# Minibinder variants against an Archaeoglobaceae cupin

Target, a Cupin 2 conserved barrel domain protein from Archaeoglobaceae: MKLEAKEWIERGNYRVSKLYEFSKDCFIQLVEIKGKVGDHYHKVQTEVFVIVEGEGKMKIDGEEYEVSCGSVLLCKPGAIHSAEGNMKVLVFKYNYKENDTFWLEK

Starting minibinder, 88 residues: QLLFFLLSFTNIERSYFFSNDDPESAVFIEVIVKTIFAKPEDGDEDKVLLTKFINIRIIDPNGNELNLKRISRRIITKEEAEEEIAKQ

Folding the sequences together gives this model.
């Protein structure tokens, strides 16, 4: 199956496109980051990050990871996380809920 | 082909995750990254061809399967290649 990013939501330092939907609360996004995505967390949503292009840094629950193409990270509910770099990230989302993103720093 | 094994270095990494602790409702995610360090075809001795094959397999609780594939190719310096190998 070939998936294409067709519709983008622009967020300044990054943009997001939904690639595939298993259900309304379980889907895959492609996120293109060029800069910093500040500290935030989700109360119920789980995310798995796969870096598919580029490199950068990701911080999850105080641990900092140097990431590059092929890196895989798990972000559990409640985990404060941020990202910075020039990279494309495949984001698997499970238990997604609207208004479940709480920013500490943008 | 067979000659590339004499002139390259290959690493394979596997990661897998479950979306939650309940296996009957969990989505399974498997990521396989194959990294190949080889000489560019043009014979540039100062450069390394870095190829990464990323295969992502996702299986929902009903057994439906989604497969995603990505290929990344970059020509990098020997110093950059040493840094990449050190991450292994």
């Amino acid at each position: 199956m070939k998936l294409e990013a067709k519709e983008w939501i622009e967020r300044g330092n990054y943009r997001v496109s939904k690639l595939y939907e298993f259900s309304k609360d379980c889907f895959i996004q492609l996120v293109e980051i060029k800069g910093k995505v500040g500290d935030h967390y989700h109360k119920v949503q789980t995310e798995v990050f796969v870096i598919v292009e580029g490199e950068g840094k990701m911080k999850i629950d105080g641990e900092e990871y140097e990431v590059s193409c092929g890196s895989v990270l798990l972000c559990k509910p409640g985990a404060i996380h941020s990202a910075e770099g020039n990279m494309k990230v495949l984001v698997f989302k499970y238990n997604y809920k609207e208004n479940d993103t709480f920013w500490l720093e943008k | 082909q067979l000659l590339f094994f004499l002139l390259s270095f290959t690493n394979i990494e596997r990661s897998y995750f479950f979306s939650n602790d309940d296996p009957e409702s969990a989505v399974f995610i498997e990521v396989i990254v194959k990294t190949i360090f080889a000489k560019p075809e043009d014979g540039d001795e100062d450069k390394v061809l870095l190829t990464k094959f990323i295969n992502i397999r996702i299986i929902d609780p009903n057994g439906n399967e989604l497969n995603l594939k990505r290929i990344s190719r970059r020509i990098i310096t020997k110093e950059e290649a040493e840094e990449e190998i050190a991450k292994q």

The site is a largely hydrophobic surface formed mainly by target strands. Binder strands 1 and 2 cover target Val48, Val50, Val72, Leu74 and Phe92. Binder strands 3 and 4 reach from target Leu3, Tyr20 and Phe22 across to Val52, Glu53 and Cys69.

All structures here are modelled, and every binding outcome is a prediction drawn from them, not a measurement. Each variant carries substitutions in the binder and is compared with the reference, the best design so far, from which it is made.

## Strands 2, 3 and 4

The first variant combines Asn20→Asp, Ile54→Gly, Leu66→Val and Glu84→Tyr. Binder Ile54 rests on target Val52 and Cys69, and Leu66 on target Leu3, Tyr20 and Phe22; the other two have no steady contact. The variant is dropped, with far worse predicted binding. It has no reliable placement on the target. Shrinking two hydrophobic contact residues is a plausible cause, though no substitution is isolated.

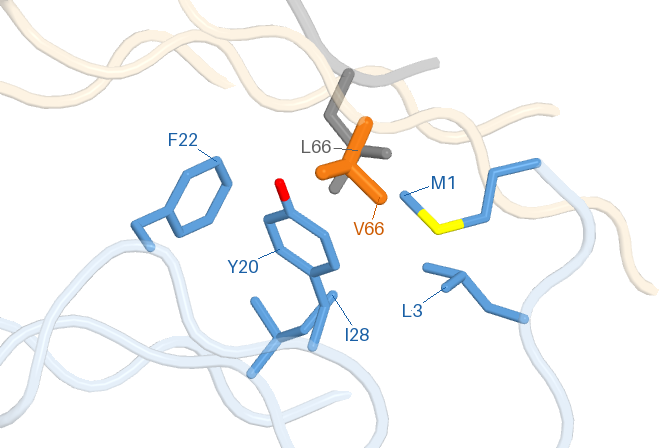
Binder Leu66→Val near target Leu3, Tyr20 and Phe22, with the old side chain gray, the new one orange and target residues blue. Only one of the repeated predictions is pictured each time, with dashes for its possible hydrogen bonds; the description keeps to bonds found in a majority of the models.

Leu66→Tyr alone replaces the leucine lying against target Leu3, Tyr20 and Phe22. Predicted affinity decreases relative to the reference. The binding geometry is uncertain, but a rigid ring with a polar tip may fit this patch less well than leucine.

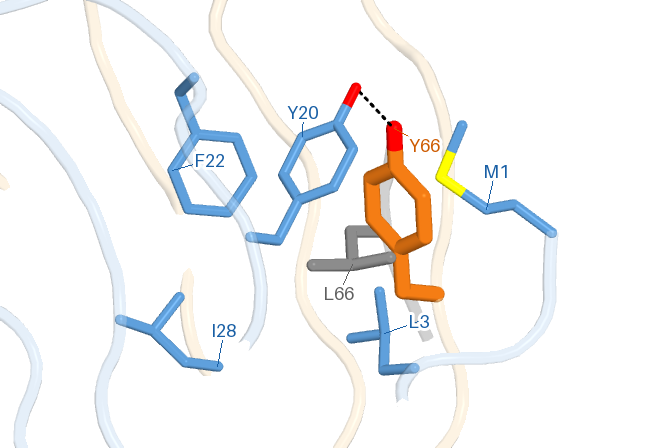
Binder Leu66→Tyr beside target Leu3, Tyr20, Phe22 and Ile28.

Val33→Ile, Ile58→Met and Arg70→Met come together. Binder Val33 touches target Gly70, Ile58 meets target Phe22, Ile28 and Phe92, and Arg70 lies on target Val52 while pairing with Glu53. The variant is predicted to bind about as well as the reference, which stays. Ile33 now meets target Cys69, Met58 trades target Phe22 for Leu90, and Met70 keeps target Val52 without the salt bridge. Elsewhere, binder Asp21 pairs with target Lys76. Gains and losses may cancel.

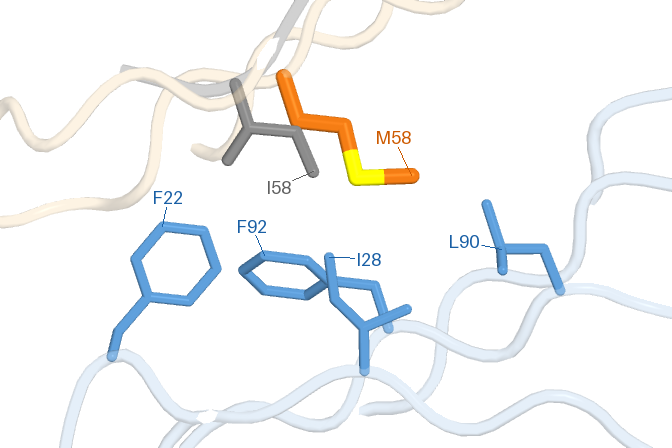
Binder Ile58→Met among target Phe22, Ile28, Leu90 and Phe92.

Ile54→Lys changes the residue covering target Val52 and Cys69. The computed affinity trails that of the reference by a wide margin. No dependable pose emerges; the likely cost is putting a charge against a nonpolar surface.

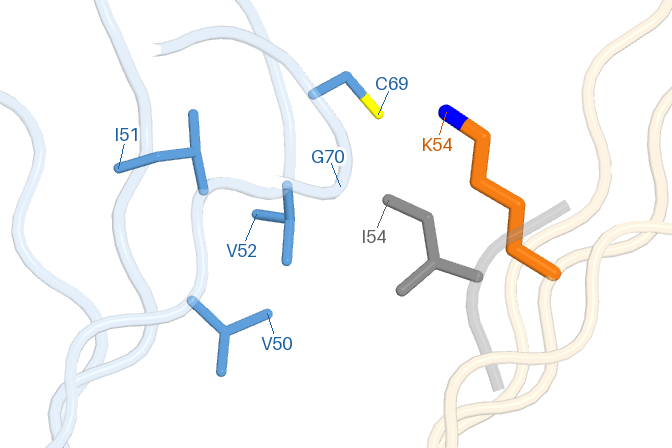
Binder Ile54→Lys near target Val52, Cys69 and Gly70.

Val31→Phe enlarges a side chain that contacts target Val50 and Val72. This interface is predicted to bind far worse. The model cannot place the binder with confidence, and the ring may simply need more room than the valine site offers.

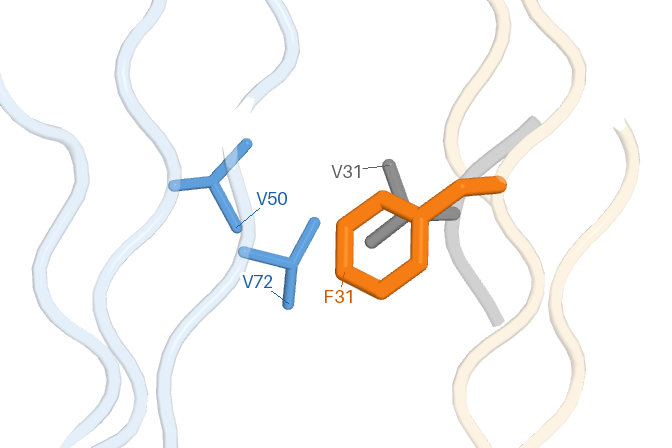
Binder Val31→Phe, laid onto the reference pose, with target Val50 and Val72.

## The helix and strand 1

Lys87→Glu reverses a charge on the binder helix, at a position with no steady target contact. It renders the binder less potent in the prediction. The resulting pose is uncertain, and direct contacts do not explain the loss.

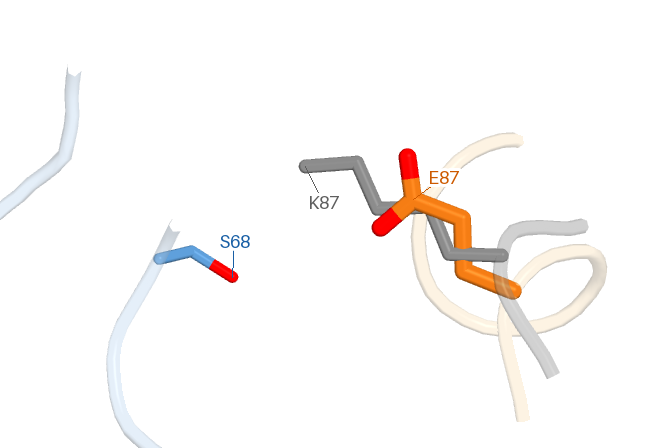
Binder Lys87→Glu with target Ser68.

The next variant joins Ser15→Phe, Arg74→Lys and Glu84→Tyr. Binder Ser15 only grazes target Val72, and the other two make no lasting contact. The variant is a keeper, predicted to bind far better, and becomes the reference. Phe15 spreads over target Val48, Val72 and Leu74, Lys74 forms a salt bridge with target Glu55, and Tyr84 brushes target Ser68. Covering a hydrophobic patch and adding a charge pair could both help, but their shares cannot be separated.

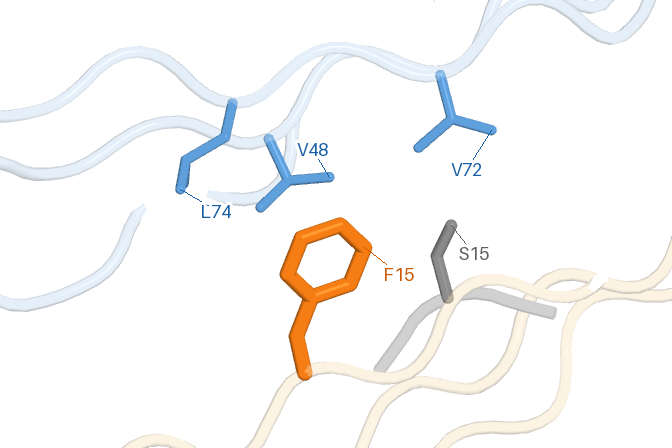
Binder Ser15→Phe with target Val48, Val72 and Leu74, the old binder laid onto the new pose.

Phe17→Val replaces a ring that now lies against target Thr46, Val48 and Tyr94. Modelled affinity decreases from that of the reference. Val17 retains only target Tyr94, and farther away binder Arg70 loses its hydrogen bond to the target Val52 backbone and its salt bridge with Glu53. In this background, valine probably leaves too much surface uncovered.

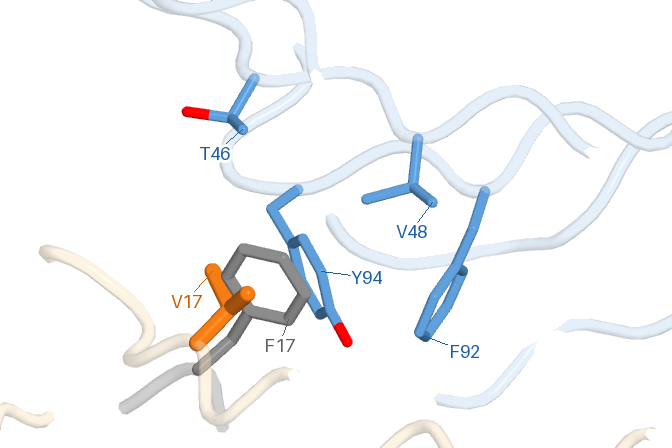
Binder Phe17→Val beside target Thr46, Val48, Phe92 and Tyr94.

Phe15→Tyr, Phe17→Tyr, Ser19→Asn and Ile54→Val are made together. Between them, the binder rings cover target Thr46, Val48, Val72, Leu74 and Tyr94; Ser19 skims target Tyr94, and Ile54 sits on target Cys69 and Gly70. Versus the reference, the variant is expected to bind far worse. It yields no trustworthy pose. Buried hydroxyls or the shorter side chain at binder position 54 could be responsible.

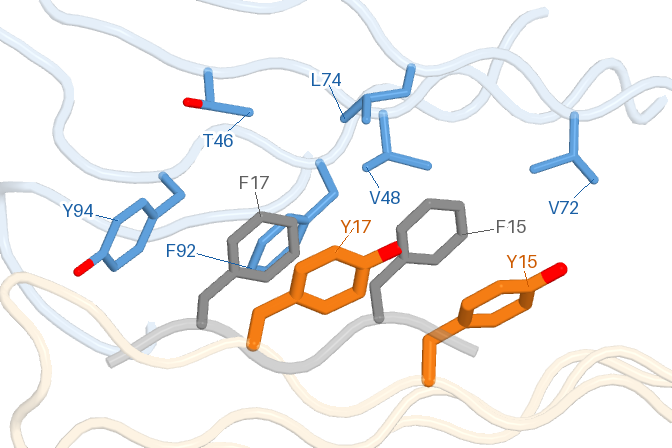
Binder Phe15→Tyr and Phe17→Tyr, laid onto the reference pose, near target Val48, Val72, Leu74 and Tyr94.

## Around target Cys69, Tyr94 and Val52

Ile54→Thr keeps a branched side chain at the binder position facing target Cys69 and Gly70. Its predicted affinity trails that of the reference. Thr54 hardly reaches either residue, and binder Leu68 loses target Leu3. Together with the glycine, lysine and valine variants, this suggests that the position needs both the bulk and the nonpolar character of isoleucine.

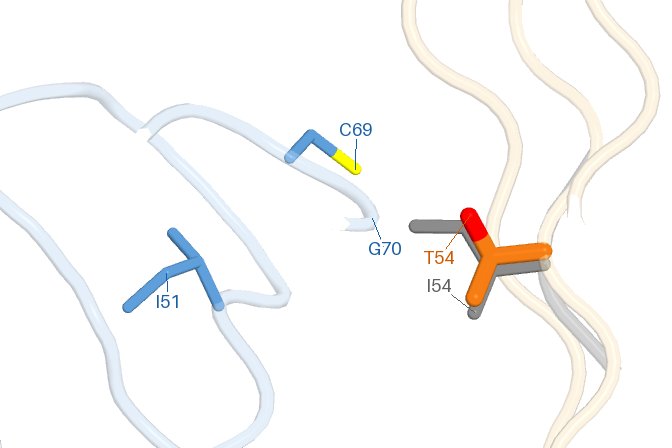
Binder Ile54→Thr with target Ile51, Cys69 and Gly70.

Ser19→Trp alters a binder loop residue in light contact with target Tyr94. The modelled interface binds worse. Trp19 both lies against that tyrosine and makes a backbone hydrogen bond to it, so the contacts do not account for the decline.

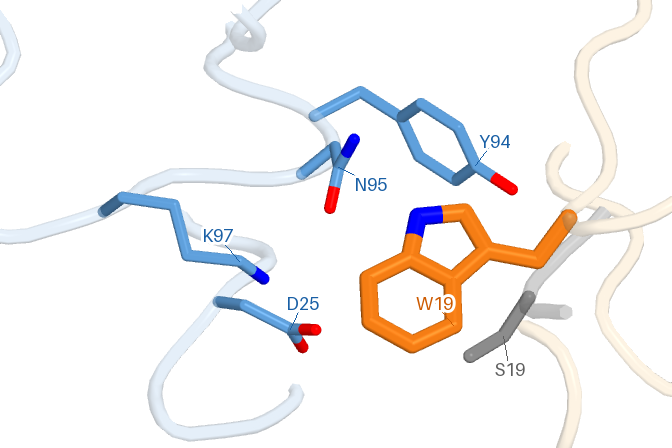
Binder Ser19→Trp near target Asp25, Tyr94, Asn95 and Lys97.

Arg70→Phe replaces a strand 4 residue that rests on target Val52, hydrogen-bonds to its backbone and pairs with target Glu53. The substitution renders the binder more potent in the model and is carried forward. Phe70 covers target Val52 and Leu90, while binder Lys52 and Ile54 regain packing against target Cys69 and Val52, respectively. Broader hydrophobic contact appears to outweigh the lost polar bonds; the earlier methionine at this position did not reach target Leu90.

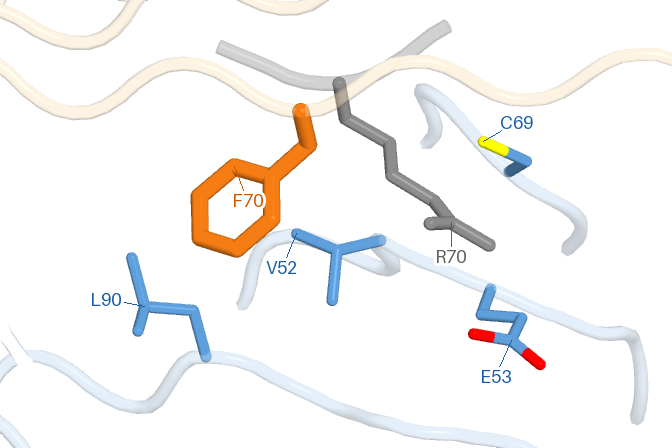
Binder Arg70→Phe among target Val52, Glu53, Cys69 and Leu90.

## Around target Val48, Val72 and Phe92

Ile29→Met changes a strand 2 residue that currently touches only target Phe92. This variant is a keeper, with better predicted binding, and becomes the reference. Met29 spans target Val48 and Phe92, and binder Phe18 gains a backbone hydrogen bond to target Tyr94, although some packing is lost elsewhere. The longer, flexible side chain probably fits between its partners more easily.

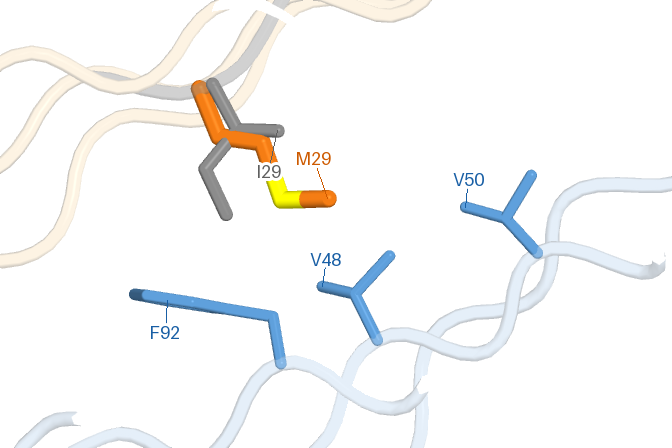
Binder Ile29→Met with target Val48, Val50 and Phe92.

Phe15→Trp, Met29→Lys and Phe70→Gln are combined. Binder Phe15 covers target Val48, Val72 and Leu74, Met29 meets target Val48 and Phe92, and Phe70 meets target Val52 and Leu90. Computed affinity decreases sharply from the reference. Trp15 loses target Leu74, Lys29 leaves target Val48 and hydrogen-bonds to Tyr94, and Gln70 loses target Leu90. Backbone hydrogen bonds from binder Phe18 and Ser19 also disappear. Reduced hydrophobic coverage likely contributes, with no single substitution identifiable as the cause.

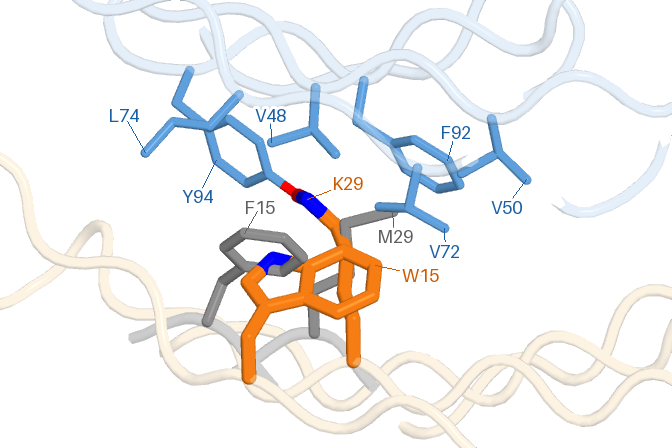
Binder Phe15→Trp and Met29→Lys near target Val48, Val72, Phe92 and Tyr94.

Asn11→Arg adds a charge at a strand 1 position with no steady target contact. Versus the reference, it is predicted to bind about equally well, and it is not retained. Arginine finds no partner either, which fits the unchanged outcome.

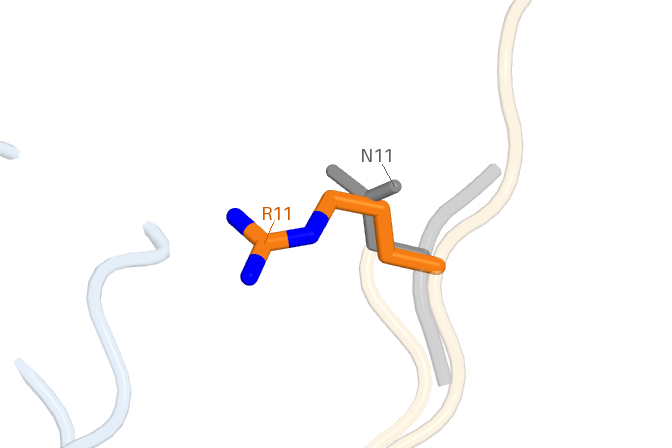
Binder Asn11→Arg, with no target residue close enough to draw.

Met29→Val, Ile54→Glu and Leu66→Ile come next. Binder Met29 bridges target Val48 and Phe92, Ile54 touches target Val52, Cys69 and Gly70, and Leu66 touches target Leu3, Tyr20, Phe22 and Ile28. Expected affinity falls far behind that of the reference. Val29 keeps only target Phe92, Glu54 keeps only target Val52, and Ile66 gives up target Phe22 and Ile28 for Met1. A penalty for charge at binder position 54 would match the lysine result, but all three may contribute.

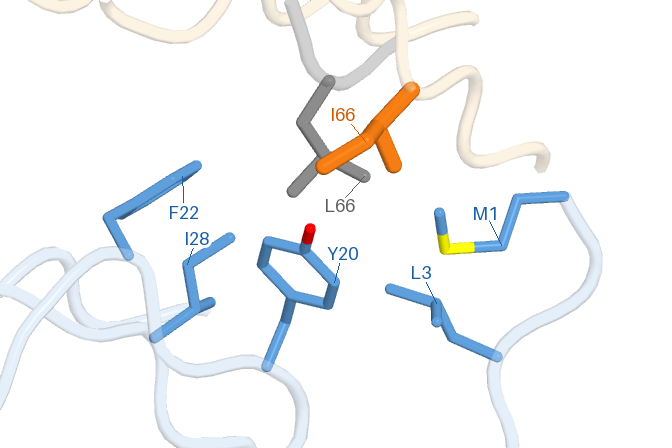
Binder Leu66→Ile with target Met1, Leu3, Tyr20, Phe22 and Ile28.

Glu13→Ile changes a strand 1 residue lying against target Val72. The interface is predicted to bind much as before, so the reference stands. Ile13 makes the same contact, suggesting that the carbon atoms of either side chain suffice.

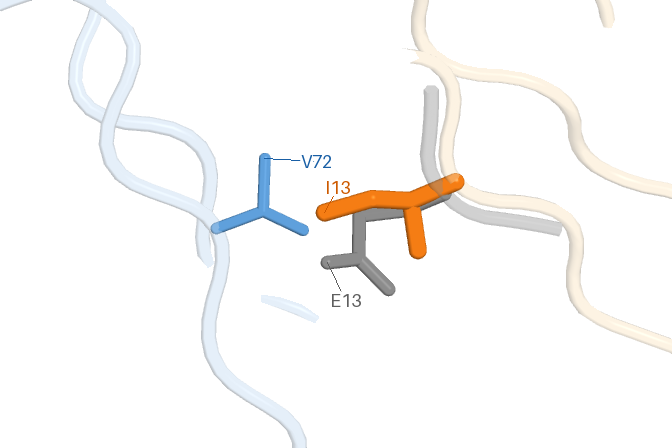
Binder Glu13→Ile beside target Val72.

Val27→Arg, Met29→Val, Val33→Tyr and Ile58→Trp form one variant. Binder Val27, Met29 and Ile58 all touch target Phe92, along with target Tyr94, Val48 and Phe22, respectively; Val33 sits on target Gly70. The set renders the binder far less potent by prediction. Without a reliable pose, charge and crowding around target Phe92 remain only a plausible explanation.

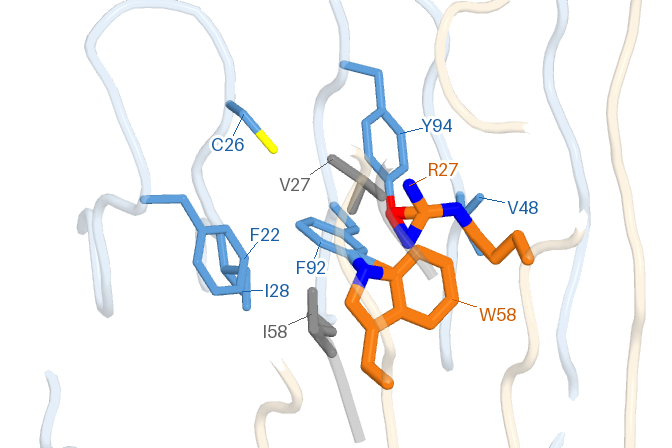
Binder Ile58→Trp and Val27→Arg near target Phe22, Ile28, Phe92 and Tyr94.

Asn11→Arg, Glu13→Ile, Phe17→Val and Tyr84→Glu are applied together. Binder Asn11 has no steady partner, Glu13 touches target Val72, Phe17 covers target Thr46, Val48, Phe92 and Tyr94, and Tyr84 grazes target Ser68. The variant is a keeper, predicted to bind better, and becomes the reference. Val17 retains all but target Val48, Ile13 stays on target Val72, and Arg11 and Glu84 make no steady contact. Binder Phe18 and Ser19 lose their backbone hydrogen bonds to target Tyr94, while Phe18 gains one to target Asn95 and binder Asn20 bonds to the target Val44 backbone.

Phe17→Val was unfavorable alone in an earlier background, and the substitutions at binder positions 11 and 13 were individually neutral. With binder Met29 now covering target Val48, valine may cost less and let the adjoining loop settle differently. No variant isolates that effect or the effect of Tyr84→Glu.

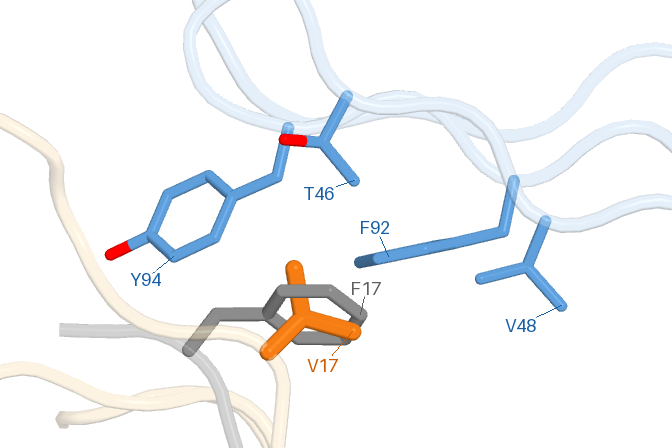
Binder Phe17→Val with target Thr46, Val48, Phe92 and Tyr94.

## The whole interface

This last variant is the best overall, with a confidently modelled interface and far better predicted binding than the start. It carries Asn11→Arg, Glu13→Ile, Ser15→Phe, Phe17→Val, Ile29→Met, Arg70→Phe and Arg74→Lys.

Final sequence: QLLFFLLSFTRIIRFYVFSNDDPESAVFMEVIVKTIFAKPEDGDEDKVLLTKFINIRIIDPNGNELNLKFISRKIITKEEAEEEIAKQ

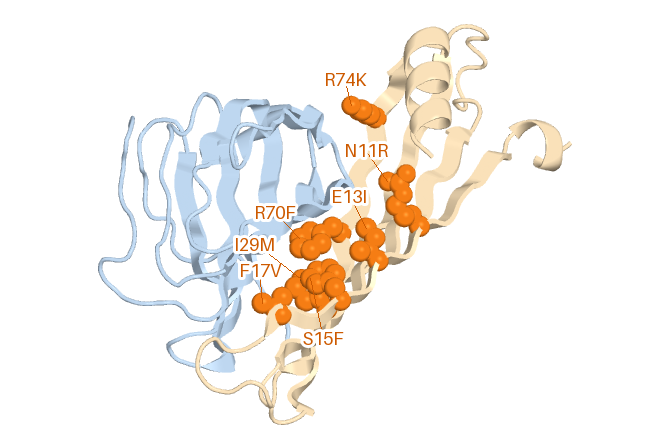
The final complex, with the target pale blue, the binder pale orange and side chains that differ from the start as orange spheres.

The predictions favor a binder sheet with closely fitted hydrophobic side chains. The clearest support, from single substitutions, is for methionine at binder position 29, over target Val48 and Phe92; phenylalanine at 70, over target Val52 and Leu90; and isoleucine at 54, against target Val52 and Cys69. Binder Val31, on target Val50 and Val72, and Leu66, in the target patch around Tyr20 and Phe22, are each preferred to the aromatic replacement tried.

Binder Phe15, over target Val48 and Val72, and Lys74, paired with target Glu55, are favored as part of a group. Binder position 17 suits a nonpolar residue whose best size seems to depend on its neighbours, and the residues just after it supply hydrogen bonds to target Val44 and Asn95. Binder positions 11 and 13 tolerate the changes tried.

The predictions disfavor small, polar or charged residues at binder position 54 and large rings at 19, 31 and 66. Combined variants also caution, less directly, against charges at 27 and 29, beside target Phe92. An added contact does not always improve predicted binding, and a salt bridge can be worth trading for better hydrophobic packing.